Student: The target is thymidylate synthase: MEIDKLLTFKKREELREWLLANSTTEKYCWVIVTIKPKLDTLLYLDVVEEALCFGWIDGVKKKLSETQTAQRLSPRAKKSPWTELNKERVRRLEKLGLMTDEGRKILPSDIYQPFKIDSVIEEKLKEDQQIYENFMAFPDLYRRIRIDTIQTNKKDAVLFESRLAKLIEQTKANKQYGAWHDNGRLIEDSIE

The starting minibinder is: EEIWQVSLNPDGKPPTVKFLVKNTDFTREDVEDIIEYLDENKEYIDDDVREDYYRELRKFLRRR

Computed backbone of the complex, before any changes:
Amino acid sequence: MEIDKLLTFKKREELREWLLANSTTEKYCWVIVTIKPKLDTLLYLDVVEEALCFGWIDGVKKKLSETQTAQRLSPRAKKSPWTELNKERVRRLEKLGLMTDEGRKILPSDIYQPFKIDSVIEEKLKEDQQIYENFMAFPDLYRRIRIDTIQTNKKDAVLFESRLAKLIEQTKANKQYGAWHDNGRLIEDSIE
Amino acid sequence: EEIWQVSLNPDGKPPTVKFLVKNTDFTREDVEDIIEYLDENKEYIDDDVREDYYRELRKFLRRR
């Protein structure tokens, strides 16, 4: 995979301006990103958020050097599925006033509807009062993210049961796991 | 014209070995780099997502 259209932006606002001008006519771009804060370098999560604002999505990464990683961005496929995590990112971006009309055009119809829990998962959580109490005390987004990764695999019985068992085991131990809050961005008290 | 989406916080499931072979020019080294990146960034990439990727990408690496 060749890297062309490499955009050397230093600030999130520069990427936003490019997307405002180009997101409906260009097929992709590449930007330099970092996971952790680095001077004059786009944060990966900022890039993900700006892409979502315009109906784009992050794609493949490629190492350019020991110090630089390139991130491909492109329009989201019209019928691609949506994870609960990306739905929550959009909900936050809308509250922040960052979503654009182009980004809204490709949102799933259920974006602002209550999350629906598979009955098998819900019944399993309720079998033990202590497990259910532990689970319901966890943050709402955590609960939705964990359930989403289980129920979207219902047709794969081995995977479904394995993930449900992991959730039950960790919940019994009163432990959360995984990365679900975008380094704190999606925790309710950080929305303002 | 192919939109290939290997997001590190993906929507949906990771690409299968069949998809990668058919639709990308990924080398063994490219796949090893993705696995290393997932390992180094556990606090940003969910456990279940990483597990899905490891399962498919390790299948790719077992090919000769």

Where do they meet?

Tutor: Every structure and binding change here is computed, with none measured. The binder's first strand and following loop lie along target residues Ile57 to Lys61, and binder Asp11 pairs with target Arg76. An acidic stretch of the binder, from Asp46 to Asp52, faces the target's positively charged Arg146, Arg163 and Lys166.

Student: Round 1 mutates the binder with Glu43Gln/Ile45Ser. Is the prediction beneficial, detrimental or neutral?

Tutor: Both original loop residues graze target Ala179, and Glu43 also brushes target Lys36. The prediction is strongly detrimental, with no reliable placement of the binder. Such faint contacts don't explain the loss. The start remains our working design, the best so far.

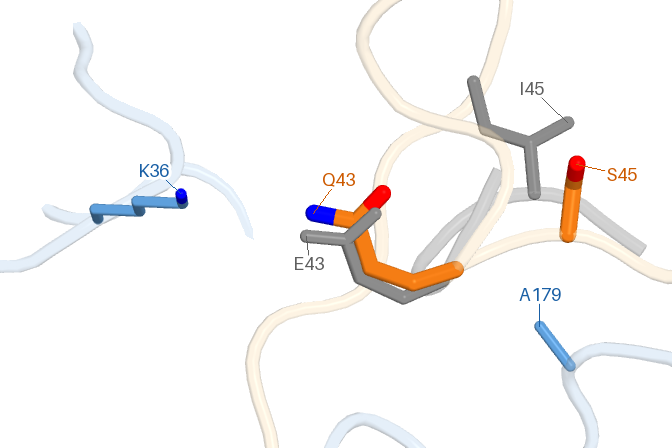
Glu43Gln/Ile45Ser overlaid on the earlier pose, with old side chains gray, new ones orange, and target Lys36 and Ala179 blue. Each close-up shows one of several predicted models, with close polar atoms joined by dashes; some don't hold up in repeat predictions, and the text doesn't count them.

Student: Would Gly12Ser/Asp48Tyr, in round 2, strengthen the grip?

Tutor: Binder Gly12, in the first helix, has no lasting contact. Asp48, in the third, forms salt bridges with target Arg146 and Arg163 and a hydrogen bond to Thr149. Yes, predicted binding strengthens, and this becomes the working design.

Ser12 rests against target Ile57, while Tyr48 hydrogen-bonds to target Asp148 and the backbone of Glu84 and Leu85. The pose shifts, pairing binder Glu2 with target Lys62 and the backbone of binder Ile3 with that of target Lys63. Either mutation could be responsible.

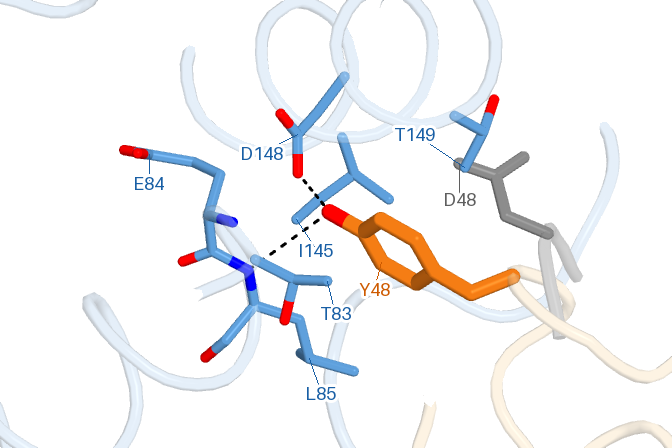
Asp48Tyr, with the old binder overlaid on the new pose, near target Thr83, Leu85, Ile145, Asp148 and Thr149.

Student: Sort round 3, Asn9Gln/Arg55Leu: stronger binder, weaker binder or no change?

Tutor: The binder's loop residue Asn9 hydrogen-bonds to target Asp58 and Asn86. Its third-helix Arg55 touches target Leu159, near the like charge of Arg163. A much weaker binder is predicted, with no dependable pose. Glutamine's extra carbon may misplace the amide, though Leu55 could also contribute.

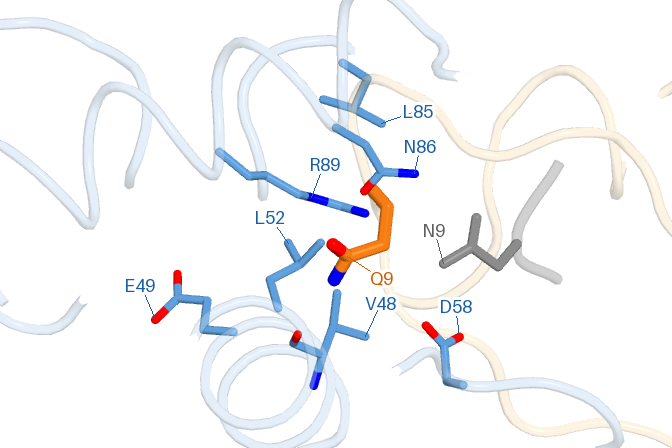
Asn9Gln overlaid on the earlier pose, near target Asp58, Leu85, Asn86 and Arg89.

Student: Which label fits round 4, Ser12Glu/Lys42Pro?

Tutor: Ser12 lies against target Ile57, and Lys42, in a loop, skims target Ala179. Strongly detrimental, the prediction says, and the binder's position becomes uncertain. Glutamate might be crowded or repelled near target Asp58, and proline might distort the loop.

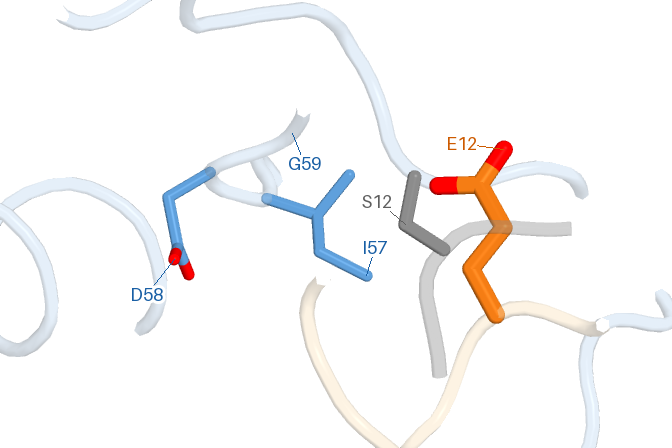
Ser12Glu beside target Ile57, Asp58 and Gly59.

Student: Round 5 is Trp4Phe/Asp46Pro. Would it tighten binding?

Tutor: Trp4, on the first strand, shares a backbone hydrogen bond with target Lys63. Asp46, just before the third helix, touches target Leu85. No, the modelled grip weakens greatly, and no trustworthy pose emerges. Phenylalanine could keep a backbone bond, so its smaller ring or proline's rigidity seems a likelier cause.

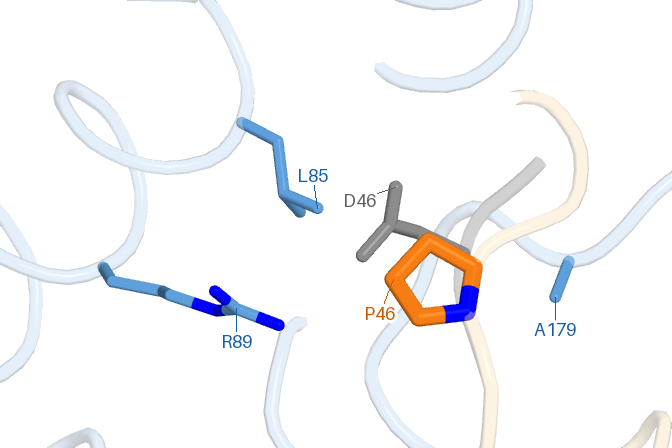
Asp46Pro overlaid on the earlier pose, near target Leu85, Arg89 and Ala179.

Student: Stronger, weaker or unchanged for round 6, Lys13Asp/Glu43Ala?

Tutor: Lys13, in the first helix, leans on target Ser80 and Pro81, while Glu43 just reaches target Ala179 and Asn183. Much weaker is the prediction, without a settled pose. Aspartate may be too short to replace lysine's packing, but its effect isn't isolated.

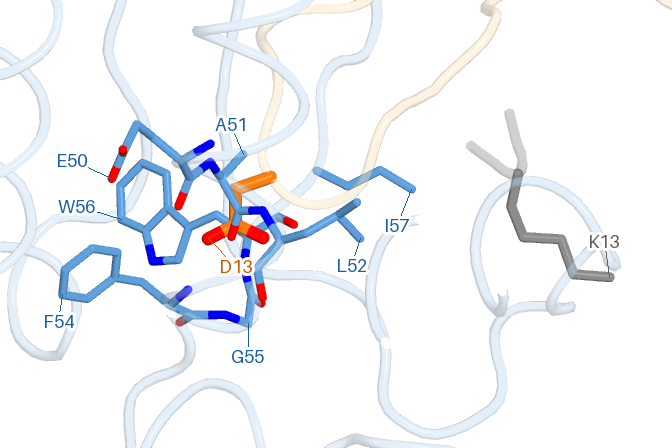
Lys13Asp overlaid on the earlier pose, near target Phe54, Gly55, Trp56 and Ile57.

Student: How would you label round 7, Pro10Asn/Tyr37Ile?

Tutor: Pro10 starts the first helix against target Thr83, and Tyr37, in the second, meets target Ile35. The computed effect is very detrimental. Asn10 only grazes target Leu85 and Ala179, and Ile37 contacts target Lys61. The pose shifts, and despite some new hydrogen bonds, the binder's N-terminal links to target Lys62 and Lys63 disappear. Either original ring may help keep the binder aligned.

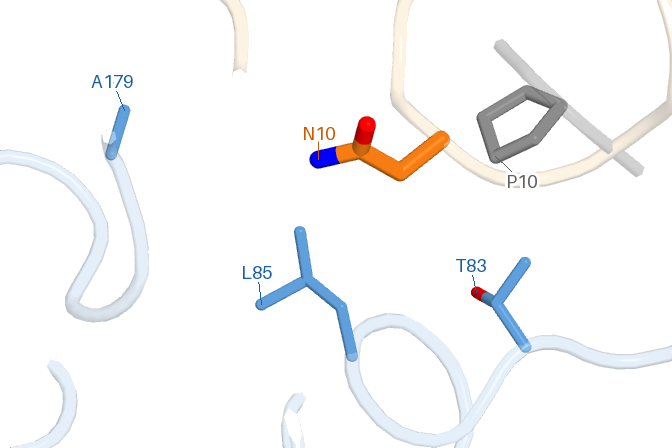
Pro10Asn with target Thr83, Leu85 and Ala179.

Student: Would Glu2Asp/Gln5Arg improve the hold in round 8?

Tutor: Glu2 has its salt bridge to target Lys62, and Gln5, on the strand, lies against target Val60 and Lys62. No, predicted binding stays roughly where it was, so neither mutation is kept. Asp2 loses the bridge, while Arg5 retains the same neighbours. Gains elsewhere, including a bridge from binder Asp46 to target Arg146, may offset the losses.

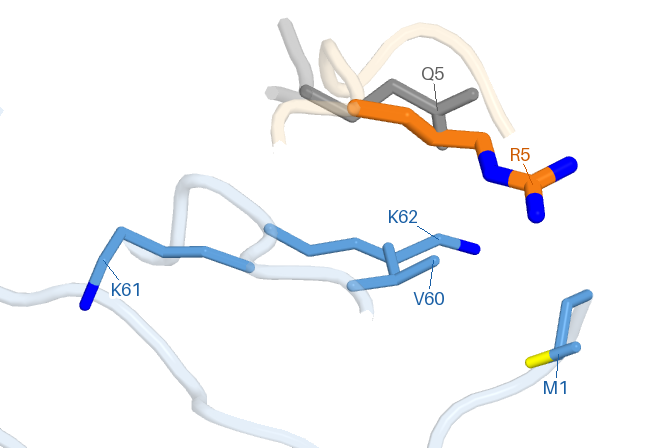
Gln5Arg with target Met1, Val60, Lys61 and Lys62.

Student: Which bin takes round 9, Asn9Gln/Glu43Arg?

Tutor: Asn9 links target Asp58 and Asn86, whereas Glu43 has only glancing contact with target Ala179 and Asn183. The predicted bin is weaker, by a wide margin, with no convincing pose. Both Gln9 variants fare badly, suggesting that length matters there, although each carries a second mutation.

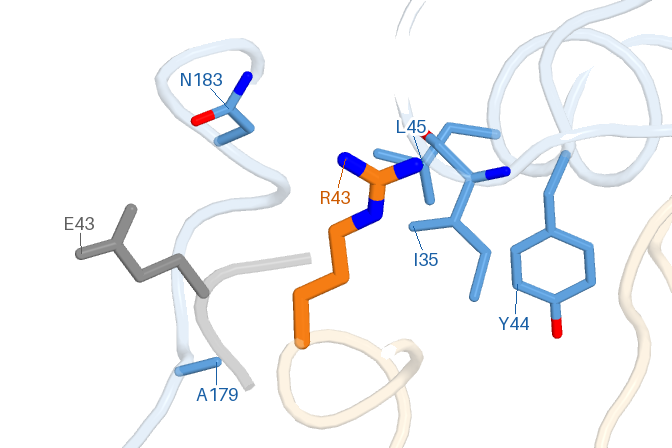
Glu43Arg overlaid on the earlier pose, near target Ile35, Ala179 and Asn183.

Student: Choose a label for round 10, Gln5Val/Tyr48Leu.

Tutor: Gln5 contacts target Val60 and Lys62. Tyr48 nestles among target Thr83, Leu85, Ile145 and Thr149 and hydrogen-bonds to Asp148. Highly detrimental in the prediction, which cannot place the binder reliably. Leucine's side chain makes no hydrogen bonds, a plausible handicap in this partly polar site.

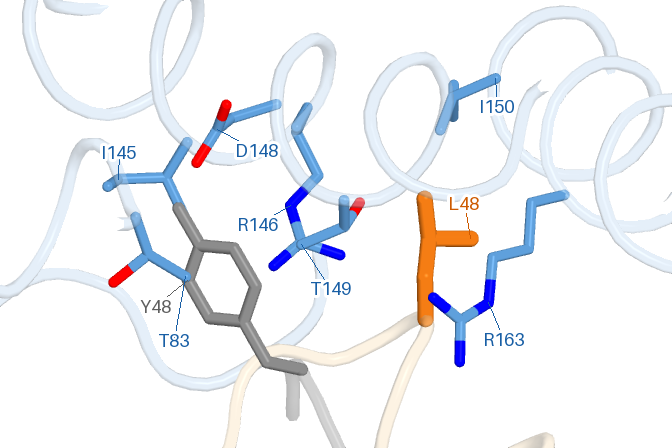
Tyr48Leu overlaid on the earlier pose, near target Ile145, Arg146, Asp148, Thr149 and Arg163.

Student: Would round 11, Val6Gln/Tyr48Met, give a firmer grip?

Tutor: Val6, just past the strand, bonds backbone to backbone with target Lys61, and Tyr48 sits as before. No, the expected grip is far weaker, and the pose is unresolved. Together with leucine, methionine hints that hydrophobic bulk alone is insufficient at binder position 48, though neither is tested by itself.

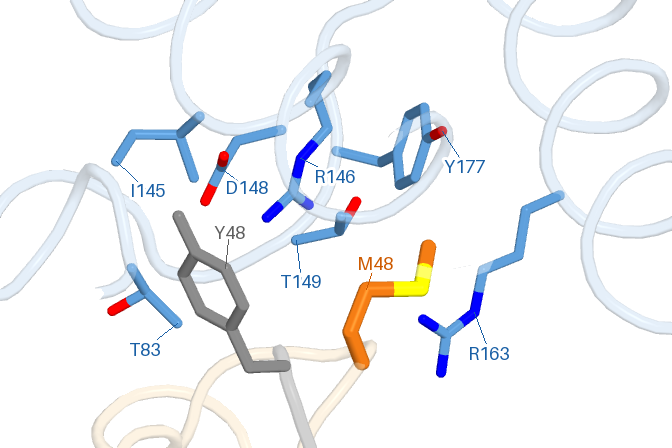
Tyr48Met among target Arg146, Asp148, Thr149, Arg163 and Tyr177.

Student: Where do you sort round 12, Gln5Leu/Val6Pro?

Tutor: Gln5 still touches target Val60 and Lys62, and Val6 holds the backbone bond to target Lys61. A stronger binder is predicted, and it becomes the working design.

Leu5 takes over that bond, while Pro6 has no persistent target contact. Binder Trp4 gives up its backbone bond to target Lys63 and settles against target Met1, Trp30 and Lys62. Proline lacks a backbone amide hydrogen, so it may encourage this new strand alignment, but the credit belongs to the pair.

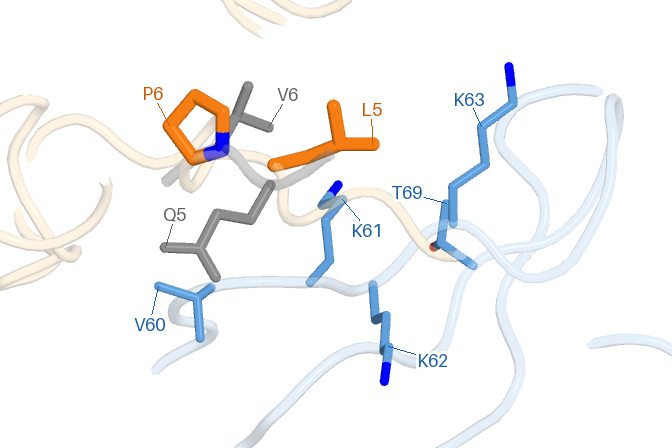
Gln5Leu/Val6Pro alongside target Val60, Lys61, Lys62 and Lys63.

Student: Beneficial, detrimental or neutral for round 13, Asp11Ser/Phe19Trp?

Tutor: Both are in the first helix. Asp11 forms a salt bridge with target Arg76 and hydrogen bonds with Thr83 and Asn86, while Phe19 touches target Met1. Detrimental, by the prediction. Ser11 merely brushes aspartate's partners, and Trp19 adds contact with target Val60 and Arg72. The extra packing apparently cannot replace the polar network.

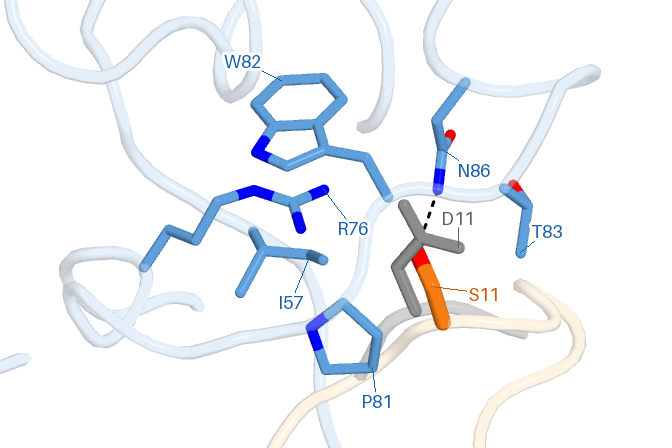
Asp11Ser with target Arg76, Trp82, Thr83 and Asn86.

Student: Would Ser12Leu/Arg55Leu strengthen binding in round 14?

Tutor: Ser12 now hydrogen-bonds to the backbone of target Asp58, and Arg55 rests on target Leu159 near Arg163. No, modelled binding weakens sharply. Leu12 touches target Ile57 without that bond, and Leu55 loses steady contact. Position 12 may need a small polar group, and any relief of repulsion at 55 seems insufficient to compensate.

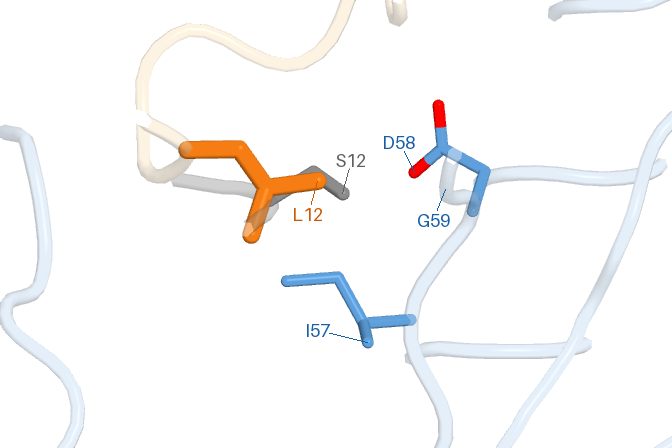
Ser12Leu beside target Ile57, Asp58 and Gly59.

Student: Sort round 15, Lys42Glu/Glu51Ser.

Tutor: Lys42 hardly reaches target Ala179, while Glu51, in the third helix, pairs with target Arg163. It is predicted to be a far weaker binder. Ser51 loses the salt bridge, Glu42 grazes target Lys166, and binder Tyr44 lets go of target Ile35, Leu45 and Asn183. Both the missing bridge and the disturbed loop could matter.

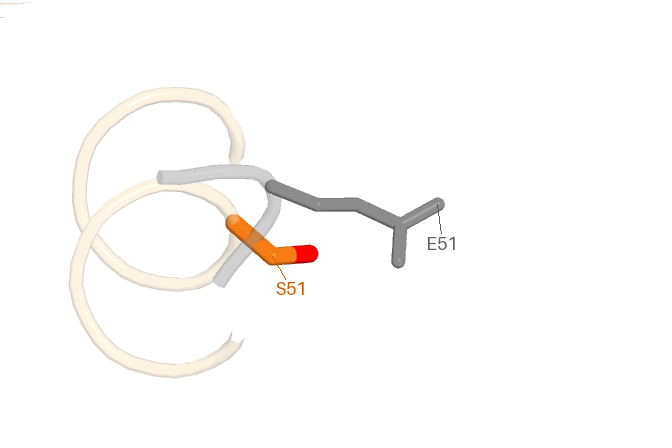
Glu51Ser, with the old binder overlaid on the new pose and no target residue close enough to draw.

Student: What label goes on round 16, Asp33Leu/Tyr48Asp?

Tutor: Asp33, in the second helix, has no stable target contact. Tyr48 now touches target Thr149 and hydrogen-bonds to Tyr177 and Arg163. The prediction is beneficial, and both mutations are kept.

Binder Asp48 regains its salt bridge to target Arg146 and hydrogen bond to Thr149, and binder Thr16 meets target Val60. Aspartate plausibly suits this basic patch. Leu33 still lacks steady target contact but might stabilize its helix, so neither earns sole credit.

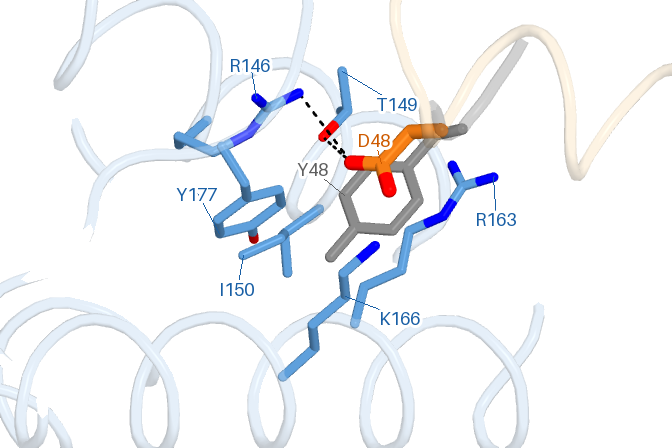
Tyr48Asp among target Arg146, Thr149, Arg163, Lys166 and Tyr177.

Student: Which design is best overall?

Tutor: The one from round 16: EEIWLPSLNPDSKPPTVKFLVKNTDFTREDVELIIEYLDENKEYIDDDVREDYYRELRKFLRRR

It carries Gln5Leu/Val6Pro/Gly12Ser/Asp33Leu, with position 48 back to aspartate. It is predicted to bind far better than the start, with a confidently modelled interface.

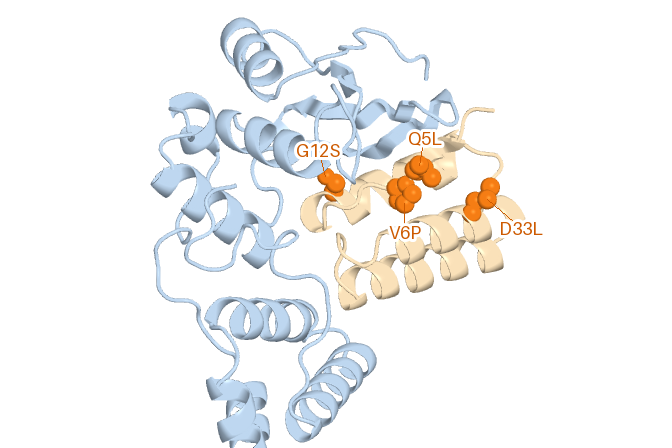
The whole final complex, target pale blue and binder pale orange, with side chains that differ from the start as orange spheres.

Student: What does this target want from a binder?

Tutor: The predictions favor three features, though paired mutations make each residue's role an inference. One is a strand whose Ile3 and Leu5 backbones pair with target Lys63 and Lys61, with an aromatic Trp4 between them and Pro6 following.

Another is a close-fitting polar cluster. Binder Asn9 bonds to target Asp58 and Asn86, binder Asp11 pairs with target Arg76, and the binder's small Ser12 reaches the backbone of target Asp58.

The third is an acidic patch, where binder Asp46, Asp47, Asp48 and Asp52 meet target Arg146, Lys166 and Arg163. Tyrosine is also accommodated at binder position 48.

On the binder, the predictions argue against lengthening Asn9, removing Asp11's charge, enlarging Ser12 or making position 48 purely hydrophobic. They also favor leaving its loop from Lys42 to Asp46 alone, since every variant that alters it is predicted to bind much more weakly, even where its contacts look slight.